# What a Nanobody Needs to Grip HigA

A methionine on the surface of HigA, the antitoxin of a bacterial toxin–antitoxin pair, gives a binder something unusual to work with: a long, flexible, oily side chain at the end of a helix. This post follows a nanobody placed over that methionine and the surface around it, as mutations are tried on it step by step.

The target is a HigA family addiction module antitoxin from Thalassospira: MSMTARKPVSVGEMLVTEFMEPMELIQTALAEAMGVPRKHVNELCNNRRRITAETATVLARVFGNSAEFWINIQARNVLNSRLSSSANA

The starting nanobody is: QVQLVESGGGLVQAGGSLRLSCAASGNSSLAGQVGWYRQTPGSQRELVATILAASFDSAGNTNYVDSVKGRFTISGDNAKNTVYLQMSSLKPEDTAVYYCNLKMWDSSAGKPTNYWGQGTQVTVSS

Here is the predicted structure of the unmutated complex.
């Protein structure tokens, strides 16, 4: 697999580029579907809010994927951050 | 793999009503965004209405093009994997082929994917 990115795709990047943009889904509509304020969605899109199991479950219901999909993206970003900051990458 | 089949089109007089249905078949329940688009010959498909499948029960999260607001209502039924477009106060300019669209996660592709039906003709006579 040829990779152009230097680190794993963030939750916000995945949400915006792979889900919302292709679906022409604006933040207000997603917020209504999730039952949260638009600010909550904005924070998710900008990586200013961590996803919880509850949030991941709601995202999975909206898009038809799994809560594990979202949690694993977040986990990979946390792990990558740890590995990149150590002398032993 | 999702297949979409539209029905309910036909000929109706101006001021009349029609209800379009879009039944989804395949191995998964509807999720993502479902919508109706319409097209006249020589033009691009235009958005008519969308709804998120997660919002079928609340009847929220709808979006409509301005020209149909107050006249058309999009809704869905999760148990039947079906989305509807209730069209009322129809005008000759509503004449078009109406297409069902689904933007949903596709496990085989590992990404959200667009699915389209084959369309149903709506003709509004004056």
């Amino acid at each position: 697999m040829s990779m152009t990115a230097r680190k794993p795709v963030s939750v916000g990047e995945m949400l915006v580029t792979e889900f919302m943009e292709p679906m022409e889904l604006i933040q207000t509509a997603l917020a209504e579907a999730m039952g949260v304020p638009r600010k909550h969605v904005n924070e998710l899109c900008n990586n200013r809010r961590r996803i919880t199991a509850e949030t991941a479950t709601v995202l999975a219901r909206v898009f038809g994927n799994s809560a594990e999909f979202w949690i694993n993206i977040q986990a990979r970003n946390v792990l990558n951050s740890r590995l990149s900051s150590s002398a032993n990458a | 793999q999702v297949q979409l089949v539209e029905s309910g089109g036909g000929l109706v007089q101006a001021g009349g009503s029609l209800r379009l249905s879009c039944a989804a078949s395949g191995n998964s329940s509807l999720a993502g965004q479902v919508g109706w688009y319409r097209q006249t010959p020589g033009s691009q498909r235009e958005l008519v209405a969308t709804i998120l499948a997660a919002s079928f029960d609340s009847a929220g999260n709808t979006n409509y093009v301005d020209s149909v607001k107050g006249r058309f209502t999009i809704s869905g039924d999760n148990a039947k994997n079906t989305v509807y477009l209730q069209m009322s106060s129809l005008k000759p300019e509503d004449t078009a082929v109406y297409y069902c669209n689904l933007k949903m996660w596709d496990s085989s592709a590992g990404k959200p994917t667009n699915y389209w039906g084959q369309g149903t003709q709506v003709t509004v006579s004056s």

Residues are numbered sequentially along each chain shown, so nanobody numbers may differ from standard antibody schemes. The structures and the binding effects described here are all computed predictions, not measurements, and whether any of these designs really binds is unknown.

The methionine is M23 of the target. Around it lie the target's helix residues E18, F19 and P22, the loop residues E24 and L25, and a second patch running from R61 to N65. In the starting model, three binder residues reach M23: Q33 in the first binding loop (CDR1), and K103 and P112 in the third (CDR3). Nearby, the binder's W105 lies against the target's F19, G64, N65 and F69, while its G32 pairs backbone to backbone with V62. L52 and A54 in CDR2, and N61 in the framework, cover the other side.

Each step changes the best design so far. A mutation is carried forward only if the new version is predicted to be better.

## Step 1: Can L52 and M104 both become polar?

The mutations are L52K and M104Q. In the starting design, the binder's L52 rests against the target's L25 and A33, a small greasy patch. M104, in CDR3, only grazes M23 and F63.

Result: the double mutant is far inferior by the score, so the starting design remains the best design so far. The model no longer places the binder with any confidence, which leaves no new contacts to interpret. One plausible factor is that L52K puts a charge where an oily side chain met an oily surface, but the two mutations came together and this step cannot divide the blame.

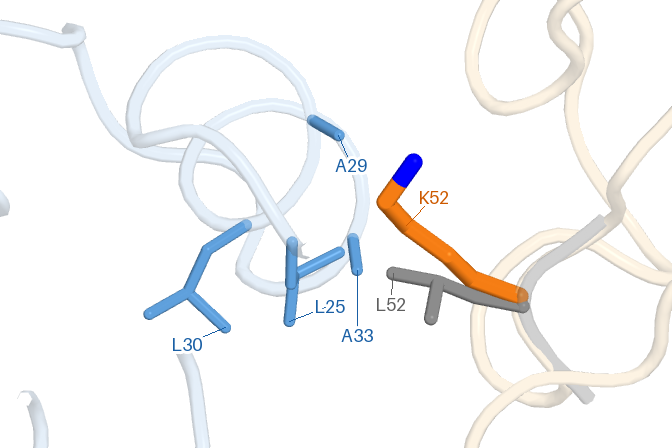
Close-up of L52K, laid onto the earlier design's pose, with the old side chain in gray, the new one in orange and the target's L25, A29, L30 and A33 in blue. In every panel, a dashed line is a polar contact in that particular model; a bond that most other predictions lack is treated as absent in the text.

## Step 2: Does K103 need its charge?

The mutation is K103Q. The binder's K103 lies along the target's P22 and M23, two nonpolar side chains. Glutamine is also polar and flexible, but neutral.

Result: K103Q is predicted to boost binding, and it is carried forward. Q103 still touches M23, and its side chain now hydrogen-bonds to the backbone of P22. The likely reason is that a neutral side chain sits more comfortably than a charged one beside this nonpolar pair.

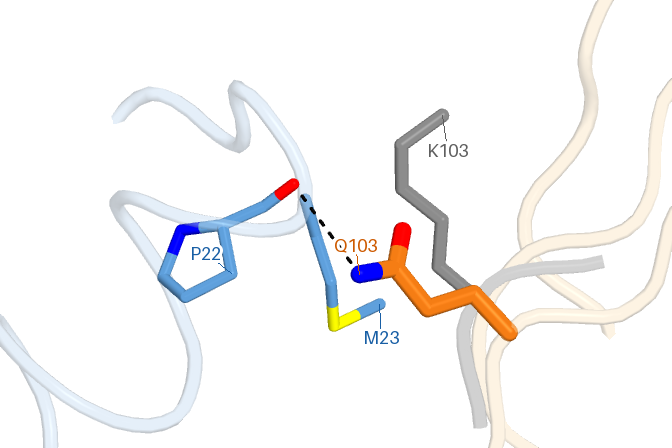
Close-up of K103Q beside the target's P22 and M23.

## Step 3: What does a positive charge do at position 33?

The mutation is Q33K. The binder's Q33, in CDR1, uses its side chain to hydrogen-bond to the backbone of the target's M23. Lysine is longer and carries a positive charge.

Result: the lysine version outperforms its parent in silico and becomes the best design so far. K33 keeps the hydrogen bond to the backbone of M23 and also lies against that residue's side chain, while the binder's P112 gains contact with M23. The target's acidic E24 is close by, so a positive charge probably suits this spot better than a neutral amide does.

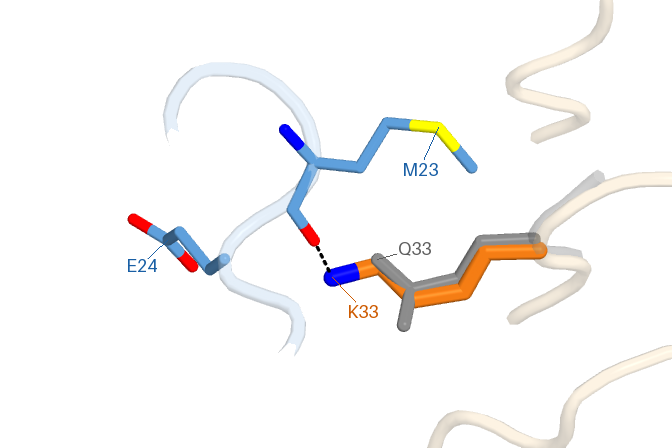
Close-up of Q33K beside the target's M23 and E24.

## Step 4: Can CDR3 become oilier around M23?

The mutations are Q103I and P112M. Before the change, the binder's Q103 hydrogen-bonds to the backbone of P22 and touches M23, while P112, a compact and rigid residue, rests against F19 and M23.

Result: by the score the pair is superior, and both mutations are kept. I103 gives up the hydrogen bond but stays on M23. M112 reaches further than proline did, touching F19, P22, M23 and F63, and the binder's A31 now meets F63 as well. More nonpolar contact with a nonpolar surface is a reasonable explanation, though the gain belongs to the pair and cannot be assigned to either mutation.

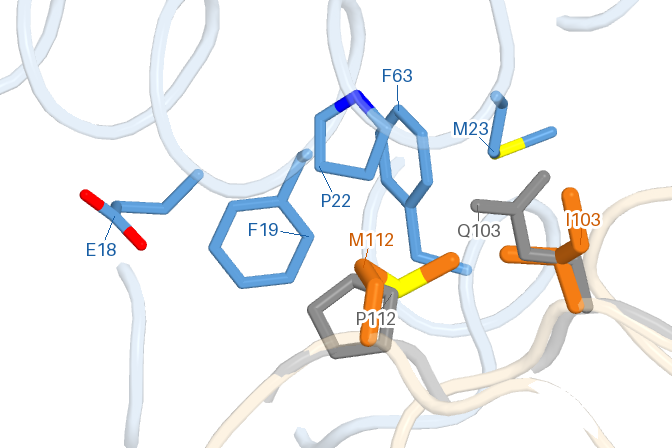
Close-up of P112M and Q103I with the target's E18, F19, P22, M23 and F63.

## Step 5: How does L52K fare by itself?

The mutation is L52K, now without a partner and on an improved background. The binder's L52 currently rests against the target's L25.

Result: L52K is predicted to diminish binding, so leucine stays. The contacts alone would not have suggested this: K52 touches M23 and L25, and its side chain hydrogen-bonds to the backbone of E24. The only listed loss is A54's contact with V62. A likely cost is placing a charged group in a largely nonpolar pocket, which the new hydrogen bond may not repay.

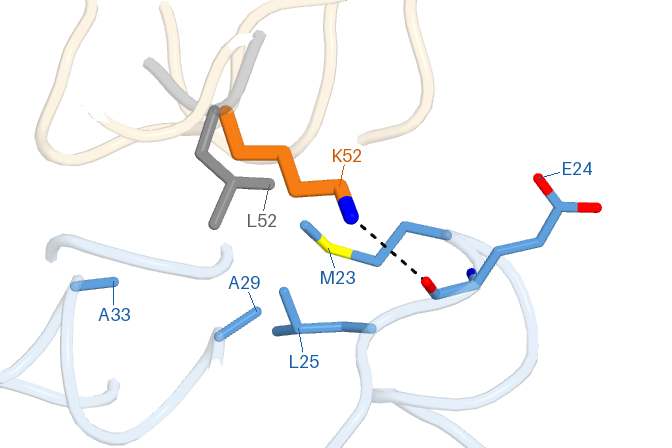
Close-up of L52K with the target's M23, E24, L25, A29 and A33.

## Step 6: Does the shape of the side chain at 103 matter?

The mutation is I103L. The binder's I103 touches M23, and leucine has the same atoms arranged with a different branch point.

Result: the two versions score about the same, and I103 is retained. L103 also touches M23, while the neighboring M112 loses its contact with P22. With size and oiliness unchanged, it is unsurprising that the prediction hardly moves.

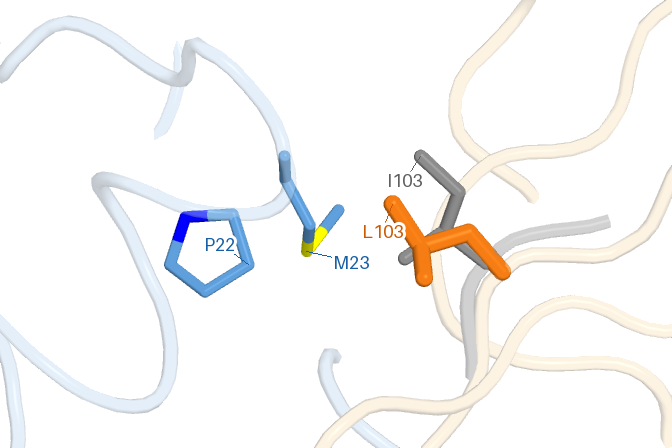
Close-up of I103L beside the target's P22 and M23.

## Step 7: Is there room for arginine at position 32?

The mutations are G32R and I103V. The binder's G32 has no side chain and pairs through its backbone with the target's V62. I103 touches M23.

Result: the double mutant underperforms badly in silico, and neither mutation is kept. R32 finds new partners, with a side-chain hydrogen bond to the backbone of R61 and contact with F63 and G64, and V103 stays on M23. Yet the G32–V62 backbone pairing goes, as do W105's backbone hydrogen bond with F63, N61's hydrogen bond to the backbone of A29, and A31's contact with F63. A bulky side chain where there was none may disturb this close backbone fit, although two mutations changed at once.

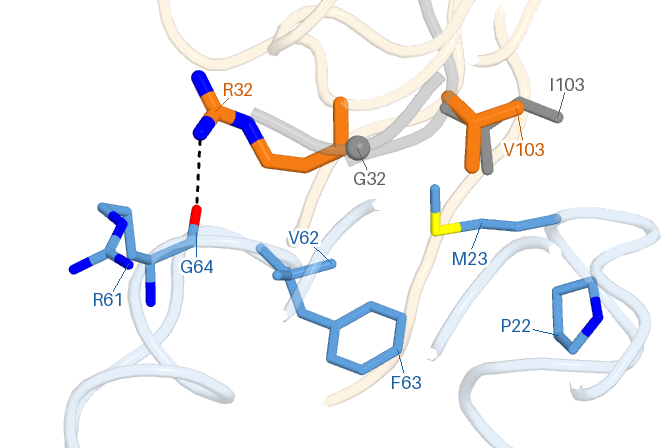
Close-up of G32R and I103V with the target's P22, M23, R61, V62, F63 and G64.

## Step 8: Can two small alanines be enlarged?

The mutations are A31M and A54L. The binder's A31 touches F63 and its A54 touches V62, both with very short side chains.

Result: this version is inferior by the score, and both alanines remain. M31 moves to R61 and G64, and L54 to A33 and R61. Meanwhile N61 loses both its hydrogen bond and its contact with A29, and W105 loses G64. The added bulk may be crowding out contacts that were already working, but the pair does not show which mutation is responsible.

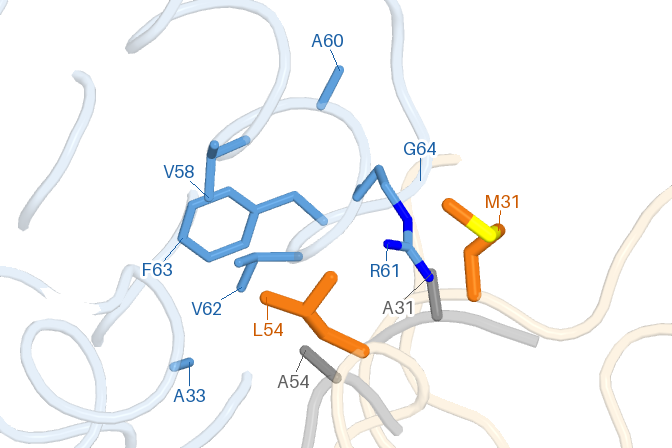
Close-up of A31M and A54L with the target's A33, V58, A60, R61, V62, F63 and G64.

## Step 9: Would a smaller polar residue fit at 32?

The mutations are G32N and I103T. Again, the binder's G32 offers its backbone to V62 and I103 touches M23. Asparagine is much smaller than arginine, and threonine is more polar than isoleucine.

Result: predicted binding falls sharply, and the best design so far is unchanged. N32 has only a marginal contact with V62, and T103 stays on M23. The backbone hydrogen bonds of G32 with V62 and of W105 with F63 are both gone, along with A54's contact with V62. This is consistent with position 32 having little space for a side chain, though T103 could contribute.

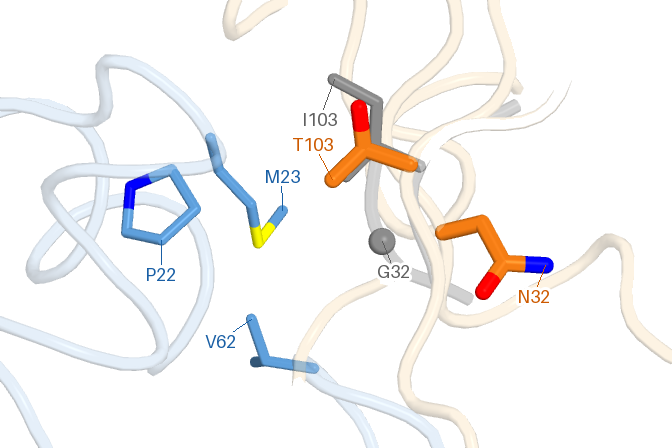
Close-up of G32N and I103T with the target's P22, M23 and V62.

## Step 10: Can leucine stand in for W105?

The mutation is W105L. The binder's W105 spreads over F19, G64, N65 and F69, and its backbone hydrogen-bonds with that of F63.

Result: the leucine version is far inferior in silico, so tryptophan stays. L105 touches only N65, and the backbone bond with F63 disappears. A31 and M112 also lose F63, while A54 gains a backbone hydrogen bond to R61. Leucine is oily but smaller and not aromatic, so it probably cannot cover the same surface.

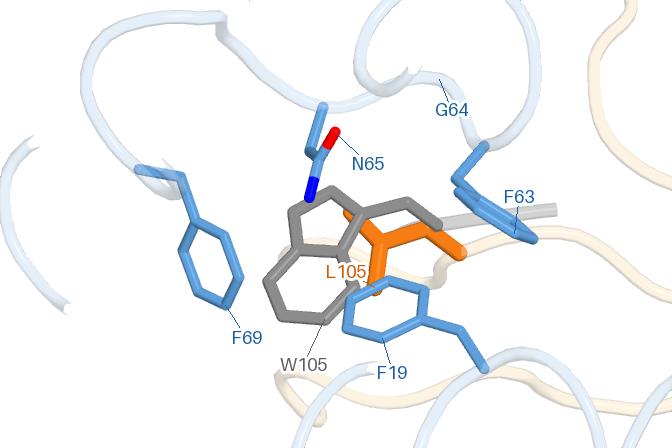
Close-up of W105L with the target's F19, F63, G64, N65 and F69.

## Step 11: Does an aromatic ring help at 103?

The mutation is I103F. The binder's I103 touches M23, and phenylalanine offers a larger nonpolar surface.

Result: there is no meaningful difference in the prediction, and I103 is kept. F103 touches both P22 and M23, but M112 loses its contacts with P22 and F63. The ring may simply take over surface that M112 was covering, leaving little net change.

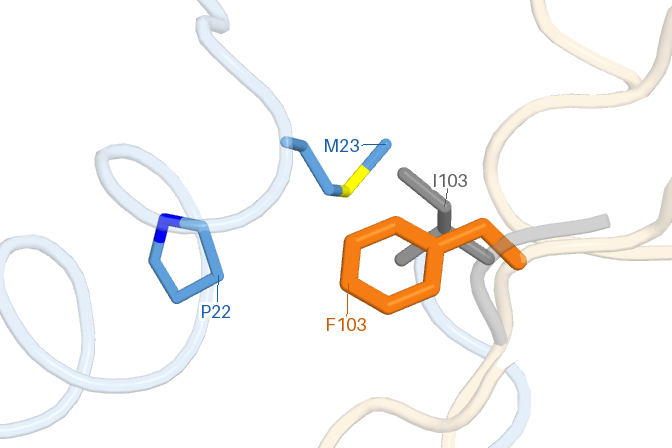
Close-up of I103F beside the target's P22 and M23.

## Step 12: Could position 33 be aromatic instead of charged?

The mutation is K33F. In the best design so far, the binder's K33 hydrogen-bonds to the backbone of M23, lies against its side chain and forms a salt bridge with E24.

Result: K33F is predicted to weaken binding, and lysine stays. F33 touches M23 and L25, but it can replace neither the side-chain hydrogen bond nor the salt bridge. M112 also loses P22 and M23. The missing charge opposite E24 is a likely part of the cost.

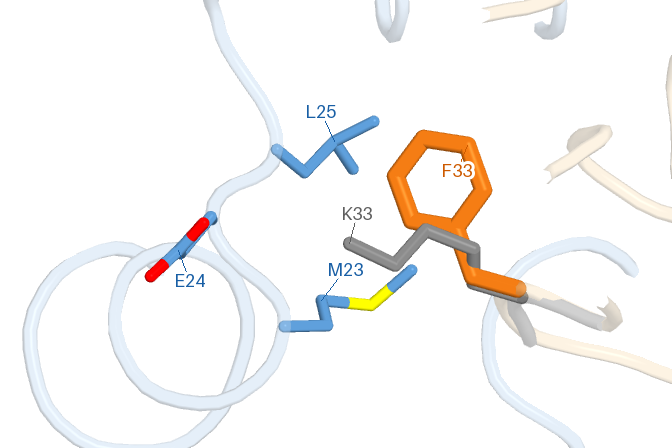
Close-up of K33F with the target's M23, E24 and L25.

## Step 13: What if position 32 is flexible and oily?

The mutation is G32M, made alone. The binder's G32 still relies on its backbone pairing with V62.

Result: G32M scores far below its parent and is dropped. M32 touches M23 and F63, both apparently suitable partners for an oily side chain. Even so, the backbone bonds of G32 with V62 and of W105 with F63 are lost, A31 leaves F63, and W105 leaves G64. Since no other mutation is involved, the side chain at 32 is itself the problem in this model, probably because of its bulk.

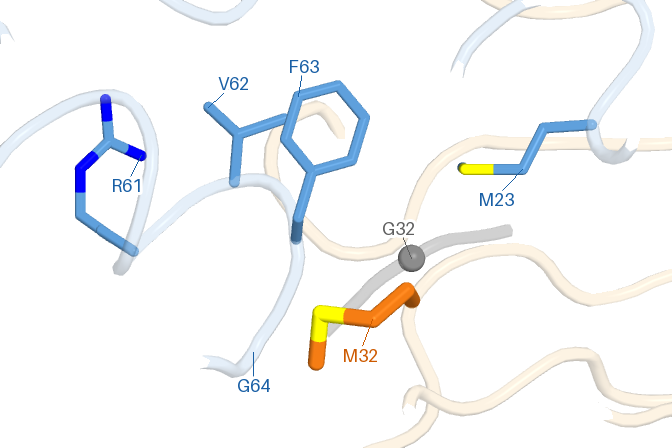
Close-up of G32M with the target's M23, R61, V62, F63 and G64.

## Step 14: Is A31 too small?

The mutation is A31I, tested without a change at 54. The binder's A31 touches F63, and isoleucine is larger and branched.

Result: the isoleucine version underperforms in silico, and alanine is retained. I31 touches G64 instead of F63. The extra bulk seems to redirect the contact rather than add to it.

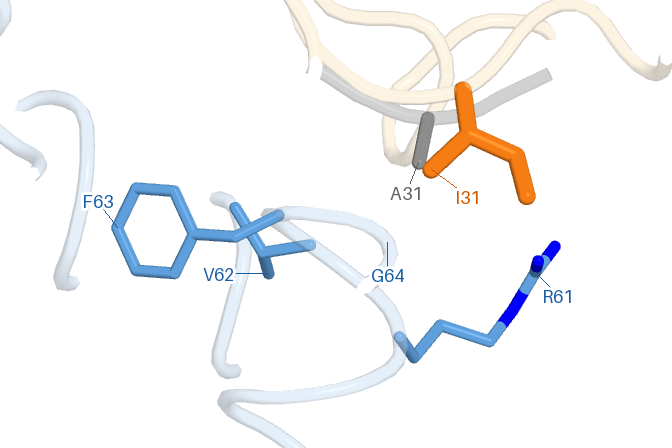
Close-up of A31I with the target's R61, V62, F63 and G64.

## Step 15: Would tryptophan cover more at 52?

The mutation is L52W. The binder's L52 touches L25, and tryptophan offers a much larger surface.

Result: the score places L52W below the best design so far, so leucine stays. W52 does reach more of the target, touching M23, L25, A33 and V62. But K33 loses its hydrogen bond to the backbone of M23, A31 loses F63, and A54 trades V62 for R61. The large ring system probably gains its contacts at its neighbors' expense.

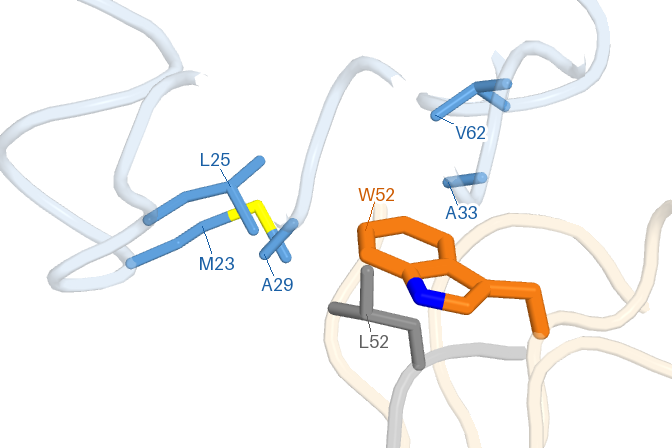
Close-up of L52W with the target's M23, L25, A29, A33 and V62.

## Step 16: Can a large aromatic residue work at 32?

The mutation is G32W. The binder's G32 is still paired with V62 through its backbone.

Result: tryptophan here is predicted to diminish binding greatly, and glycine is kept. The binder settles in a different position on the target, with W32 only brushing M23. The backbone bonds of G32 with V62 and of W105 with F63 are lost, as are N61's hydrogen bond to A29 and A54's contact with V62. Size is again the simplest explanation.

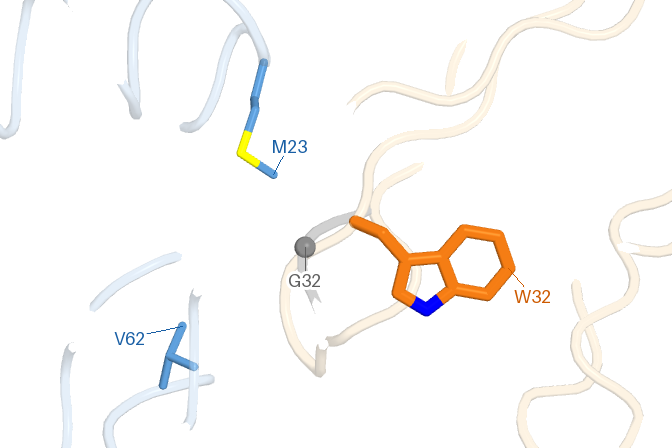
Close-up of G32W with the target's M23 and V62.

## The best design overall

The best design is the one reached in Step 4, with Q33K, K103I and P112M relative to the start. It is predicted to be far better than the starting nanobody, and its modelled interface is confident.

The final sequence is: QVQLVESGGGLVQAGGSLRLSCAASGNSSLAGKVGWYRQTPGSQRELVATILAASFDSAGNTNYVDSVKGRFTISGDNAKNTVYLQMSSLKPEDTAVYYCNLIMWDSSAGKMTNYWGQGTQVTVSS

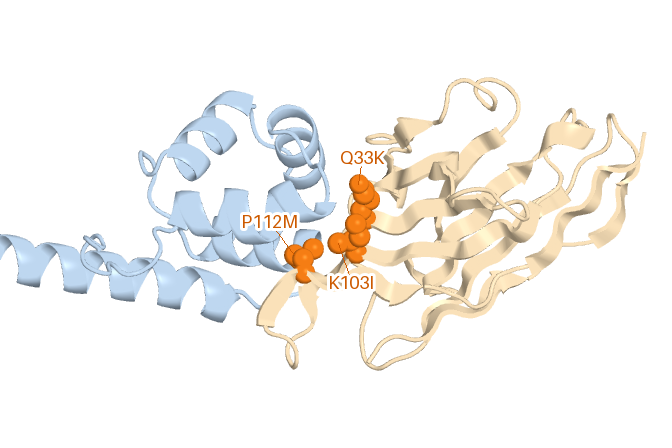
The whole final complex, with the target in pale blue, the binder in pale orange and the side chains that differ from the start as orange spheres.

## What this target wants from a binder

The predictions favor an oily CDR3 around the target's M23. At position 103, a neutral side chain is preferred to lysine, and isoleucine, leucine and phenylalanine perform alike. Methionine at 112 covers F19, P22, M23 and F63, although its benefit was only seen together with Q103I.

Position 105 favors tryptophan, whose broad aromatic surface leucine does not replace. Position 33 favors lysine, which can hydrogen-bond to the backbone of M23 and pair its charge with E24.

Position 32 favors glycine: every substitution tried there is predicted to be much worse, and each loses the backbone pairing with V62. Two of those substitutions were tested alone, so the lesson does not depend on the paired mutations. Position 31 favors a small alanine. Position 54 may as well, but it was changed only alongside 31. Position 52 favors leucine over both charged lysine and bulky tryptophan. N61, which hydrogen-bonds to the backbone of A29, was never varied, so its importance remains open.

The broader lesson is that new contacts do not guarantee a better prediction. On this surface, the predictions favor avoiding charge in the nonpolar pocket near L25 and avoiding bulk where the backbones meet.